# Antibody Fv variants against an Aminobacterium FeoA family protein

Target, the FeoA family protein from Aminobacterium: MMPLSFVREGAVVKVENLAGGMSFRKRMAELGLLPGSVFTVLRTGGGPFLLKIGETRLALGQGVGNRIFVREI

Starting Fv, with heavy (HC) and light (LC) chains each numbered sequentially: VH: QVQLVQSGAEVKKPGASVKVSCKAFGYTFTAALIHWVRQAPGQGLEWVGWIFPKSGFTNYAQKFQGRVTMTRDTSISTAYMELSRLRSDDTAVYYCARVTSPTRAMDIWGQGTMVTVSS VL: DIQMTQSPSSVSASVGDRVTIACRASESVKRKLNWYQQRPGKAPQLLIYAASNLQSGVPSRFSGSGSGTDFTLTINSLQPEDFATYYCQQNFSLYDTFGGGTKLEIK

Predicted structure:
Amino acid sequence: MMPLSFVREGAVVKVENLAGGMSFRKRMAELGLLPGSVFTVLRTGGGPFLLKIGETRLALGQGVGNRIFVREI
Amino acid sequence: QVQLVQSGAEVKKPGASVKVSCKAFGYTFTAALIHWVRQAPGQGLEWVGWIFPKSGFTNYAQKFQGRVTMTRDTSISTAYMELSRLRSDDTAVYYCARVTSPTRAMDIWGQGTMVTVSS
Amino acid sequence: DIQMTQSPSSVSASVGDRVTIACRASESVKRKLNWYQQRPGKAPQLLIYAASNLQSGVPSRFSGSGSGTDFTLTINSLQPEDFATYYCQQNFSLYDTFGGGTKLEIK
């Protein structure tokens, strides 16, 4: 398990945990980022994290990527 | 030069707690995980857990859940591992180790801290 | 937890020999397998990461191979400083686990 910020571009990952209170977890859940969610990391360094979940693309801020903990699958 | 420097040896009685420190030099402390690994005398390596200093988030081996607490102070680039309710089989050398994104392996280790638990 | 089984638990060899150490995972860890060397009285040191990548400063006589469940560390032309204990470790799952170690002794 590692922070999302450690993940290489092109990796497929599963969410294992979130470092935050109920408000943060609720916001992530509304974006489809729950424990068990699977997504592909499209872009990492320098800007927002760009993720692919099915056919949908999602951008996350840099600070959020240090609070989402994933495993490569 | 990149290094991790740990606090000195400790002797404890059963039921006490111990807190080991690990000070980082020569790299951005918040950019890497700090893992903790222990080794009982004459035995192999046992993973205890890690802390991510950037967020303070932790991940503990199931064996240590409820007895171990990992913390950090980013202002002094120092990680801590506290183990409570000590028993004689907690006698070991406790290592801290850095994990960074390129290798994702424990590429720099502290010198180890001997913790002896005896009645 | 993913169990890591090393074999042999110990091996006796001479300087100049070629030694092979095996590590088996109880389930696939893909290539998330690292090797460490521990000399007596010293902290472990990283040798190999991601199954086959040599860490900086590690002599080329060390090599790693494998993926999935079966992994091998090979030491070609043993040197006196190579007599140590070797550990594999997986970093694929939620919880990291080490193998039991392989002690390499002078014959």
């Amino acid at each position: 398990m590692m922070p999302l910020s450690f993940v290489r571009e092109g990796a497929v990952v599963k969410v294992e945990n979130l470092a935050g209170g109920m408000s943060f977890r609720k916001r992530m859940a509304e974006l489809g980022l729950l424990p068990g969610s699977v997504f592909t990391v499209l872009r990492t360094g320098g800007g927002p994290f760009l993720l692919k979940i099915g056919e949908t693309r999602l951008a996350l801020g840099q600070g959020v990527g240090n609070r989402i903990f994933v495993r490569e699958i | 030069q990149v290094q991790l420097v740990q606090s000195g040896a400790e002797v404890k009685k059963p039921g006490a707690s111990v807190k080991v420190s690990c000070k980082a030099f020569g790299y951005t402390f918040t950019a890497a995980l700090i893992h903790w690994v222990r080794q009982a005398p004459g035995q192999g390596l046992e993973w205890v857990g890690w802390i991510f200093p950037k967020s303070g988030f932790t991940n503990y081996a199931q064996k240590f859940q409820g007895r171990v607490t990992m913390t950090r102070d980013t202002s002094i680039s120092t990680a801590y591992m506290e183990l409570s309710r000590l028993r004689s089989d907690d006698t070991a050398v406790y290592y801290c180790a850095r994990v960074t994104s390129p290798t994702r392996a424990m590429d720099i280790w502290g010198q180890g801290t001997m913790v002896t638990v005896s009645s | 937890d993913i169990q890591m089984t090393q074999s042999p638990s110990s091996v006796s060899a001479s300087v100049g020999d070629r030694v092979t150490i095996a590590c088996r995972a109880s389930e696939s860890v893909k290539r998330k397998l690292n090797w460490y060397q521990q000399r007596p009285g010293k902290a472990p040191q990283l040798l190999i990461y991601a199954a086959s990548n040599l860490q900086s400063g590690v002599p080329s006589r060390f090599s790693g191979s494998g993926s999935g469940t079966d992994f091998t560390l090979t030491i070609n032309s043993l040197q006196p400083e190579d007599f140590a204990t070797y550990y594999c470790q997986q970093n694929f799952s939620l919880y990291d686990t080490f193998g039991g170690g392989t002690k390499l002794e002078i014959k």

All structures and shifts in binding were predicted by computation, and none was checked experimentally.

## HC S101K

HC Ser101, in CDR-H3, rested against target Phe6. The S101K variant was predicted to bind better and was kept. Lysine retained that contact and added a hydrogen bond to the backbone of target Ser5, probably through its longer reach. This apparently outweighed the loss of a salt bridge between HC Arg104 and target Glu72.

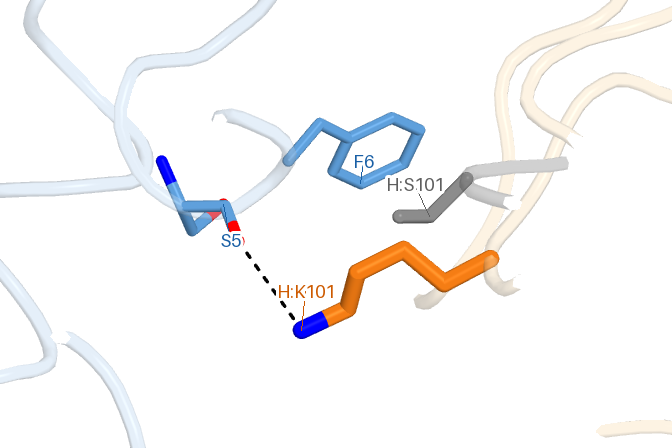
HC S101K beside target Ser5 and Phe6, with the old side chain gray, the new one orange and target residues blue. In every panel, a dashed line is a polar contact in that particular model; the discussion ignores those that don't recur across predictions.

## HC T100N and LC L94E

HC Thr100 grazed target Phe6, while LC Leu94, in CDR-L3, lay against target Met1, Glu16 and Arg71. The pair was computed to reduce affinity sharply and was dropped. No reliable bound structure emerged. Repulsion between the new glutamate and target Glu16 was plausible, but neither change was tested alone.

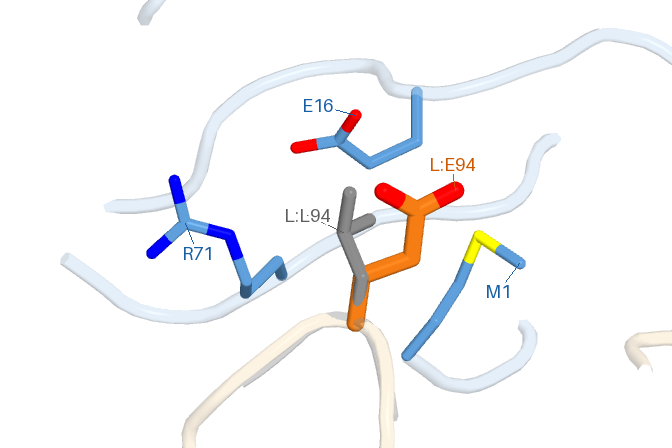
LC L94E with target Met1, Glu16 and Arg71.

## HC F52M

HC Phe52, in CDR-H2, contacted target Pro3, Asn66 and Phe69. With F52M, predicted binding fell far below that of the best design so far, so phenylalanine stayed. The mutant could not be placed confidently on the target; a flexible methionine may have been a poor substitute for the broad, rigid ring.

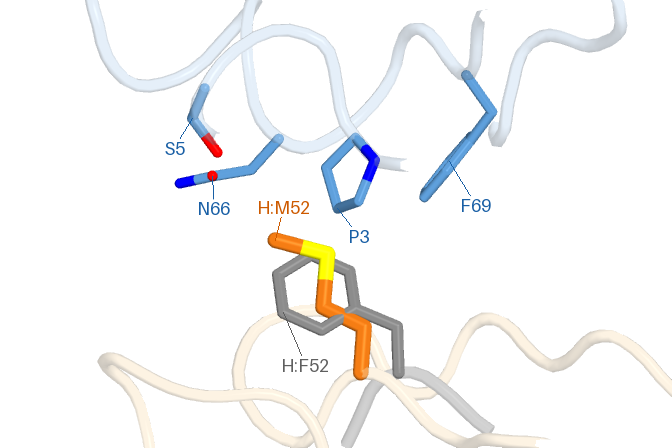
HC F52M with target Pro3, Ser5, Asn66 and Phe69.

## LC L94T

LC Leu94 touched target Met1 and the charged Glu16 and Arg71. L94T was expected to leave the Fv much better able to bind and was carried forward. Threonine kept the Met1 contact and hydrogen-bonded to Glu16, suggesting that its methyl and hydroxyl groups suited this partly polar patch.

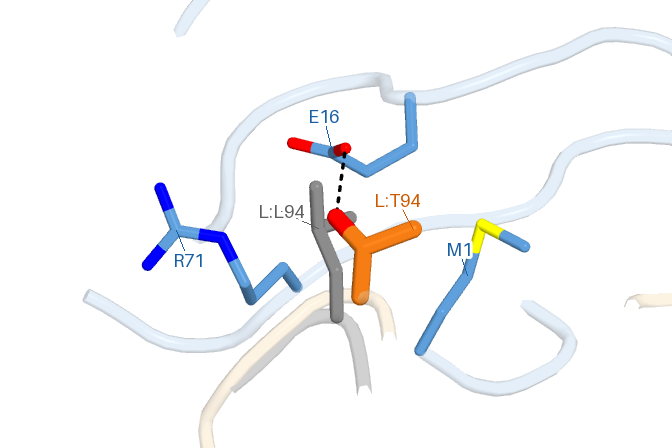
LC L94T with target Met1, Glu16 and Arg71.

## HC R104T

HC Arg104, in CDR-H3, contacted target Met2 and hydrogen-bonded to the backbone of target Phe6. The change was modelled as roughly affinity-neutral and was not adopted. Threonine kept only the Met2 contact, and HC Phe52 lost its contact with Phe6. The arginine's hydrogen bond therefore seemed dispensable.

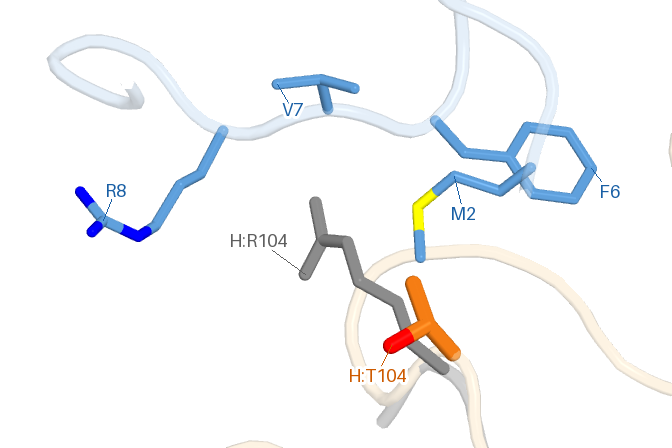
HC R104T with target Met2, Phe6, Val7 and Arg8.

## HC F57Y and LC F92E

HC Phe57, in CDR-H2, covered target Asn17, Ala19 and Phe69; LC Phe92 skimmed target Arg71, Glu72 and Ile73. This mutant ranked far below the best design so far in predicted binding and was discarded.

HC Tyr57 added a contact with target Met1 and a hydrogen bond to Asn17, and LC Glu92 formed a salt bridge with Arg71. However, packing was lost between HC Phe52 and target Phe6, and between LC Lys32 and target Glu72. Those losses may have outweighed the new bonds, though neither change could be blamed individually.

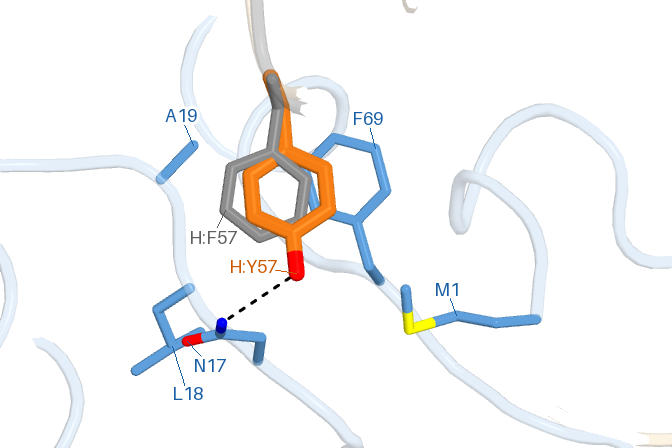
HC F57Y with target Met1, Asn17, Leu18, Ala19 and Phe69.

## HC W50L

HC Trp50, in CDR-H2, spanned target Met1 and Phe69. The W50L variant was predicted to bind much less well and was set aside. Leucine scarcely reached Met1 and lost Phe69. Although HC Phe57 picked up a Met1 contact, that apparently could not replace the large indole ring.

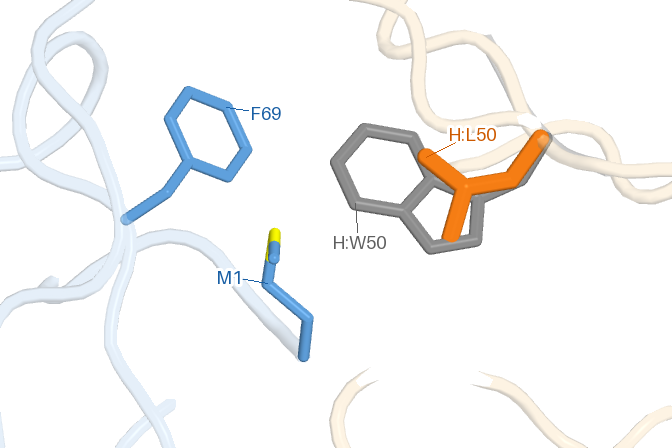
HC W50L with target Met1 and Phe69.

## LC T94F

LC Thr94 touched target Met1 and hydrogen-bonded to target Glu16. T94F was computed to be strongly affinity-reducing, so threonine remained. Phenylalanine contacted both residues without the hydrogen bond, probably leaving the carboxylate against a nonpolar surface, as leucine had.

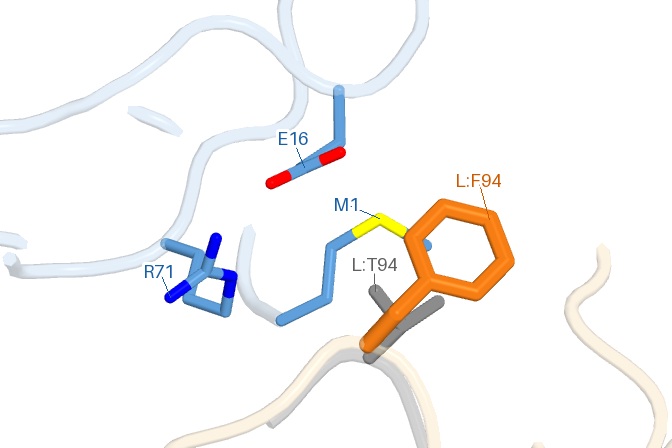
LC T94F with target Met1, Glu16 and Arg71.

## HC S55W and LC T94S

HC Ser55, in CDR-H2, brushed target Asn66 and Phe69, while LC Thr94 engaged target Met1 and Glu16. Predictions placed this mutant far below the best design so far, and it was dropped.

HC Trp55 bonded to the Asn66 backbone and leaned on target Arg67. LC Ser94 kept the Glu16 bond but lost Met1. HC Phe52, Lys54 and Asn59 also lost contact with target Phe6, Asn66 and Met1, respectively. The tryptophan's bulk, the missing threonine methyl, or both could have been responsible.

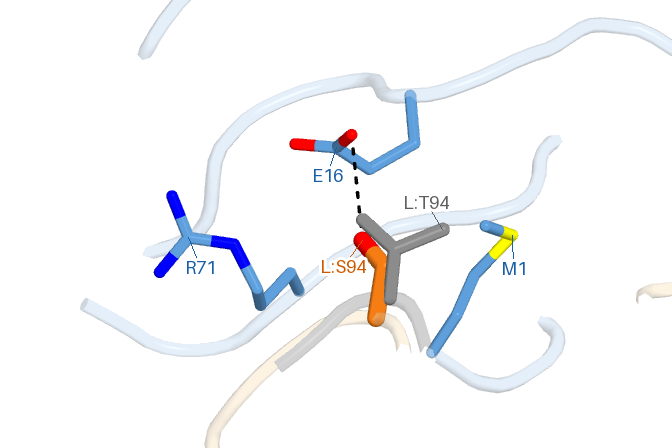
LC T94S with target Met1, Glu16 and Arg71.

## LC S93Y

LC Ser93 shared a backbone-to-backbone hydrogen bond with target Met1. S93Y was expected to leave the Fv far less able to bind and was rejected. That bond survived, but neighbouring LC Thr94 now touched target Glu16 without hydrogen-bonding to it. The large ring may have disturbed the geometry of CDR-L3.

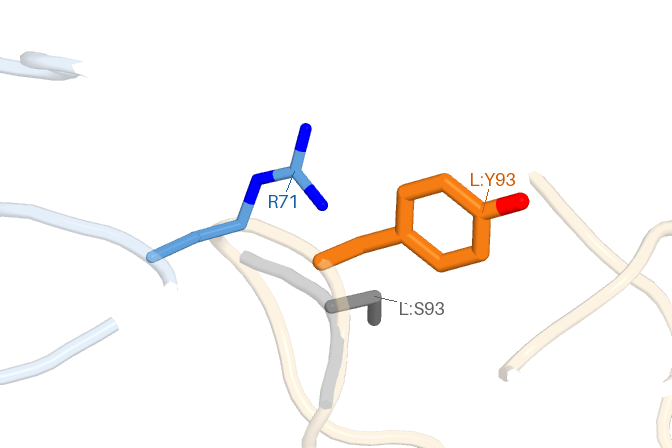
LC S93Y with target Arg71.

## HC K54N and LC F92D

HC Lys54 lay against target Asn66, and LC Phe92 made only glancing contact with target Arg71, Glu72 and Ile73. Together the changes were modelled as affinity-enhancing, and both were kept.

HC Asn54 retained the Asn66 contact. LC Asp92 engaged Arg71 through a salt bridge and a backbone hydrogen bond, while LC Lys30 lost its bond to the Ile73 backbone. Charge pairing may have helped, but its effect was not separated from that of K54N.

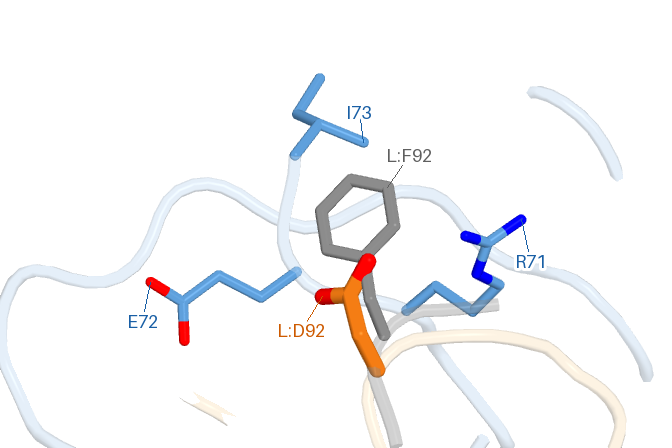
LC F92D with target Arg71, Glu72 and Ile73.

## HC S55V and LC R31E

HC Ser55 lightly touched target Ala19, Asn66 and Phe69; LC Arg31, in CDR-L1, had no lasting target contact. The mutant was predicted to outrank the best design so far, and both changes were carried forward.

HC Val55 settled against target Asn66 and Arg67, a plausible gain from a compact hydrophobic group. LC Glu31 sat near the likewise negative target Glu72, which offered no obvious benefit. Neither change was isolated.

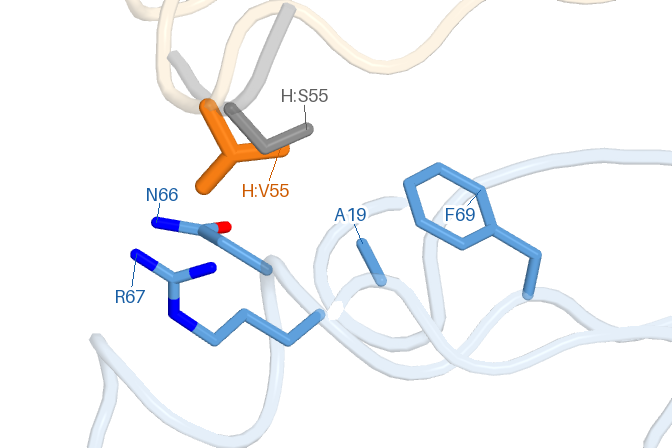
HC S55V with target Ala19, Asn66, Arg67 and Phe69.

## HC V55L

HC Val55 contacted the helical target residues Asn66 and Arg67. The V55L variant was expected to bind much more weakly, so valine stayed. Leucine retained only Arg67, suggesting that a shorter, beta-branched side chain fitted this helix more closely.

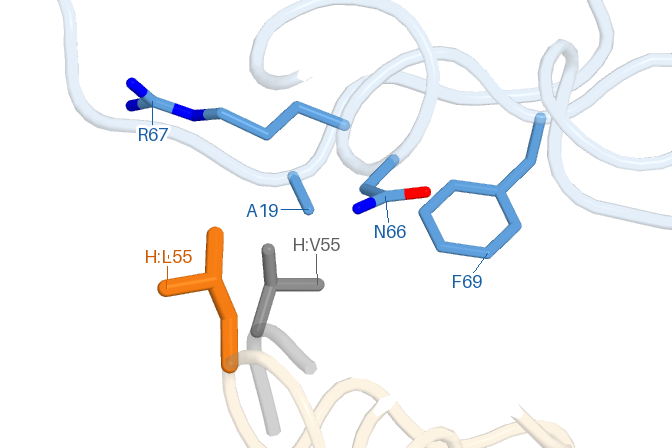
HC V55L with target Ala19, Asn66, Arg67 and Phe69.

## LC D92F and LC S93G

LC Asp92 formed a salt bridge and a backbone hydrogen bond with target Arg71, and LC Ser93 bonded to the target Met1 backbone. The pair was computed to leave affinity about level and was not adopted.

Both backbone bonds persisted. The salt bridge disappeared, but LC Lys30 gained one with target Glu72, possibly compensating. Glycine's tolerance here suggested that LC position 93 worked mainly through its backbone.

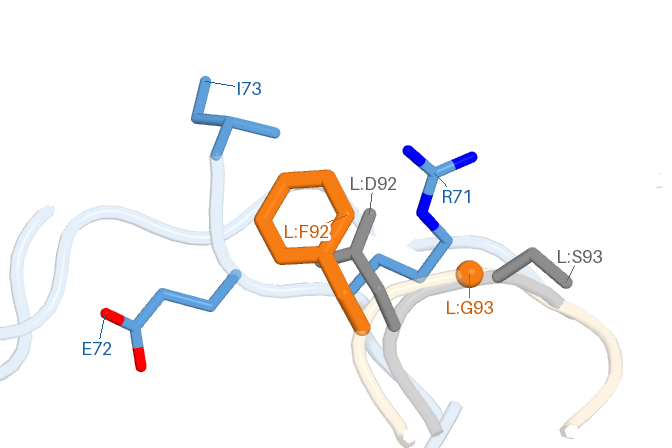
LC D92F and S93G with target Arg71, Glu72 and Ile73.

## HC V99F

HC Val99, in CDR-H3, only just reached target Phe6. With V99F, predicted binding ranked alongside the best design so far, and valine was retained. Phenylalanine contacted target Met2 and Phe6, and HC Arg104 reached target Arg8. These added contacts did not explain the flat result.

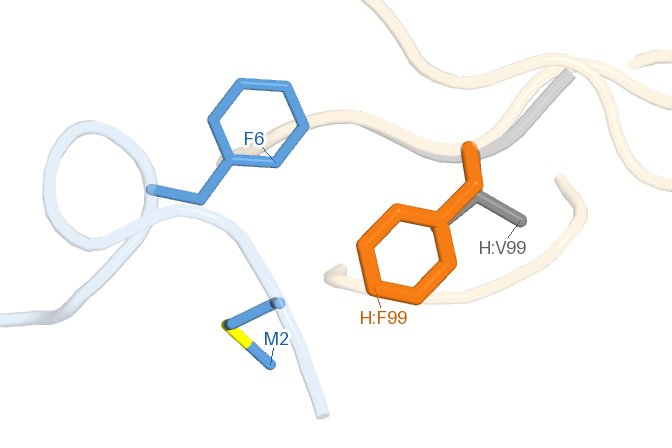
HC V99F with target Met2 and Phe6.

## HC A32I and LC K30Y

HC Ala32, in CDR-H1, grazed target Phe6. LC Lys30 hydrogen-bonded to the backbone of target Glu72 and touched Ile73. The mutant was predicted to be far less able to bind and was discarded.

HC Ile32 remained peripheral, while LC Tyr30 made no stable contact. Packing around target Phe6 shifted, and HC Lys101 and Arg104 lost their bonds to the target backbone. Either that rearrangement or removing a positive charge near the acidic C-terminus could have contributed.

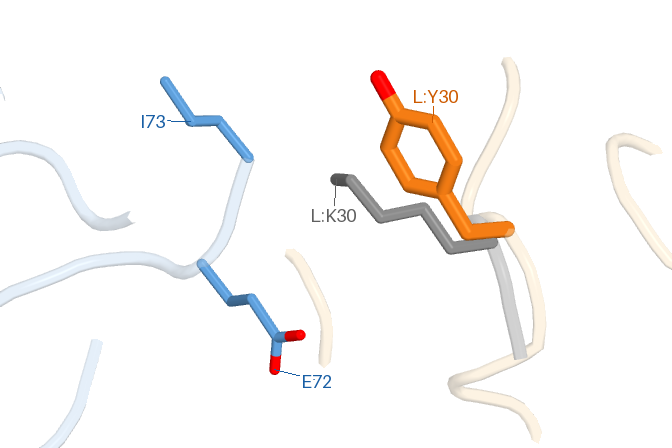
LC K30Y with target Glu72 and Ile73.

## HC P102K and LC D92W

HC Pro102 had no persistent target contact, whereas LC Asp92 paired with target Arg71. The changes were modelled as about affinity-neutral and were not kept.

HC Lys102 found no steady partner. LC Trp92 traded Arg71 for packing against target Glu72 and Ile73, HC Val55 gained target Phe69, and HC Lys101 lost its bond to target Ser5. Gains and losses may have cancelled.

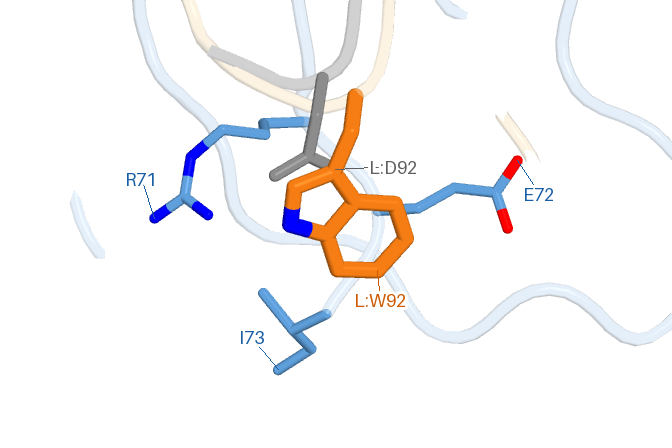
LC D92W with target Arg71, Glu72 and Ile73.

## HC K54N, S55V and S101K with LC R31E, F92D and L94T

The best design overall: VH: QVQLVQSGAEVKKPGASVKVSCKAFGYTFTAALIHWVRQAPGQGLEWVGWIFPNVGFTNYAQKFQGRVTMTRDTSISTAYMELSRLRSDDTAVYYCARVTKPTRAMDIWGQGTMVTVSS VL: DIQMTQSPSSVSASVGDRVTIACRASESVKEKLNWYQQRPGKAPQLLIYAASNLQSGVPSRFSGSGSGTDFTLTINSLQPEDFATYYCQQNDSTYDTFGGGTKLEIK

It was predicted to bind far better than the starting Fv, with a confidently modelled interface.

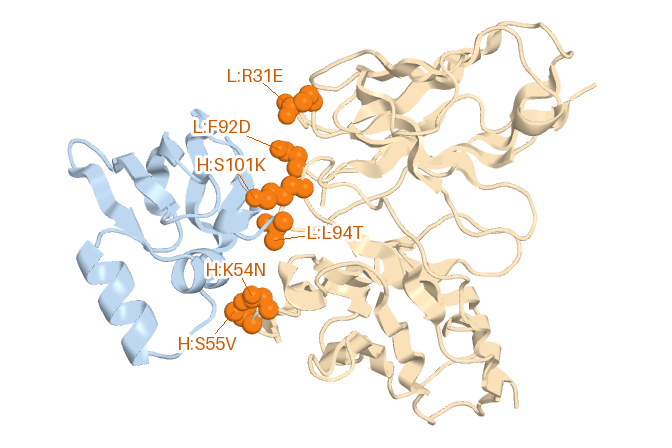
The final complex, with the target pale blue, the binder pale orange and side chains that differ from the start as orange spheres.

## What the predictions favored

The predictions favored large aromatics at HC Trp50 and Phe52, covering the target's N-terminal residues and Phe69, with HC Leu33 and Phe57 packing alongside. Lysine at HC 101 reached the target Ser5 backbone, and compact valine suited HC 55. At LC 94, threonine did best, touching target Met1 while hydrogen-bonding to Glu16. LC 93 appeared to need a small residue, and LC Lys30 and Lys32 held the target's C-terminal end, though neither lysine was tested alone.

HC 99 and 104 each tolerated a substitution, and LC 92 accepted aspartate or aromatics in paired changes. The predictions argued against shrinking HC Trp50, removing the HC Phe52 ring, enlarging HC Val55, or placing bulky side chains at LC 93 or 94. They also gave little reason to add contacts at the expense of existing packing and hydrogen bonds.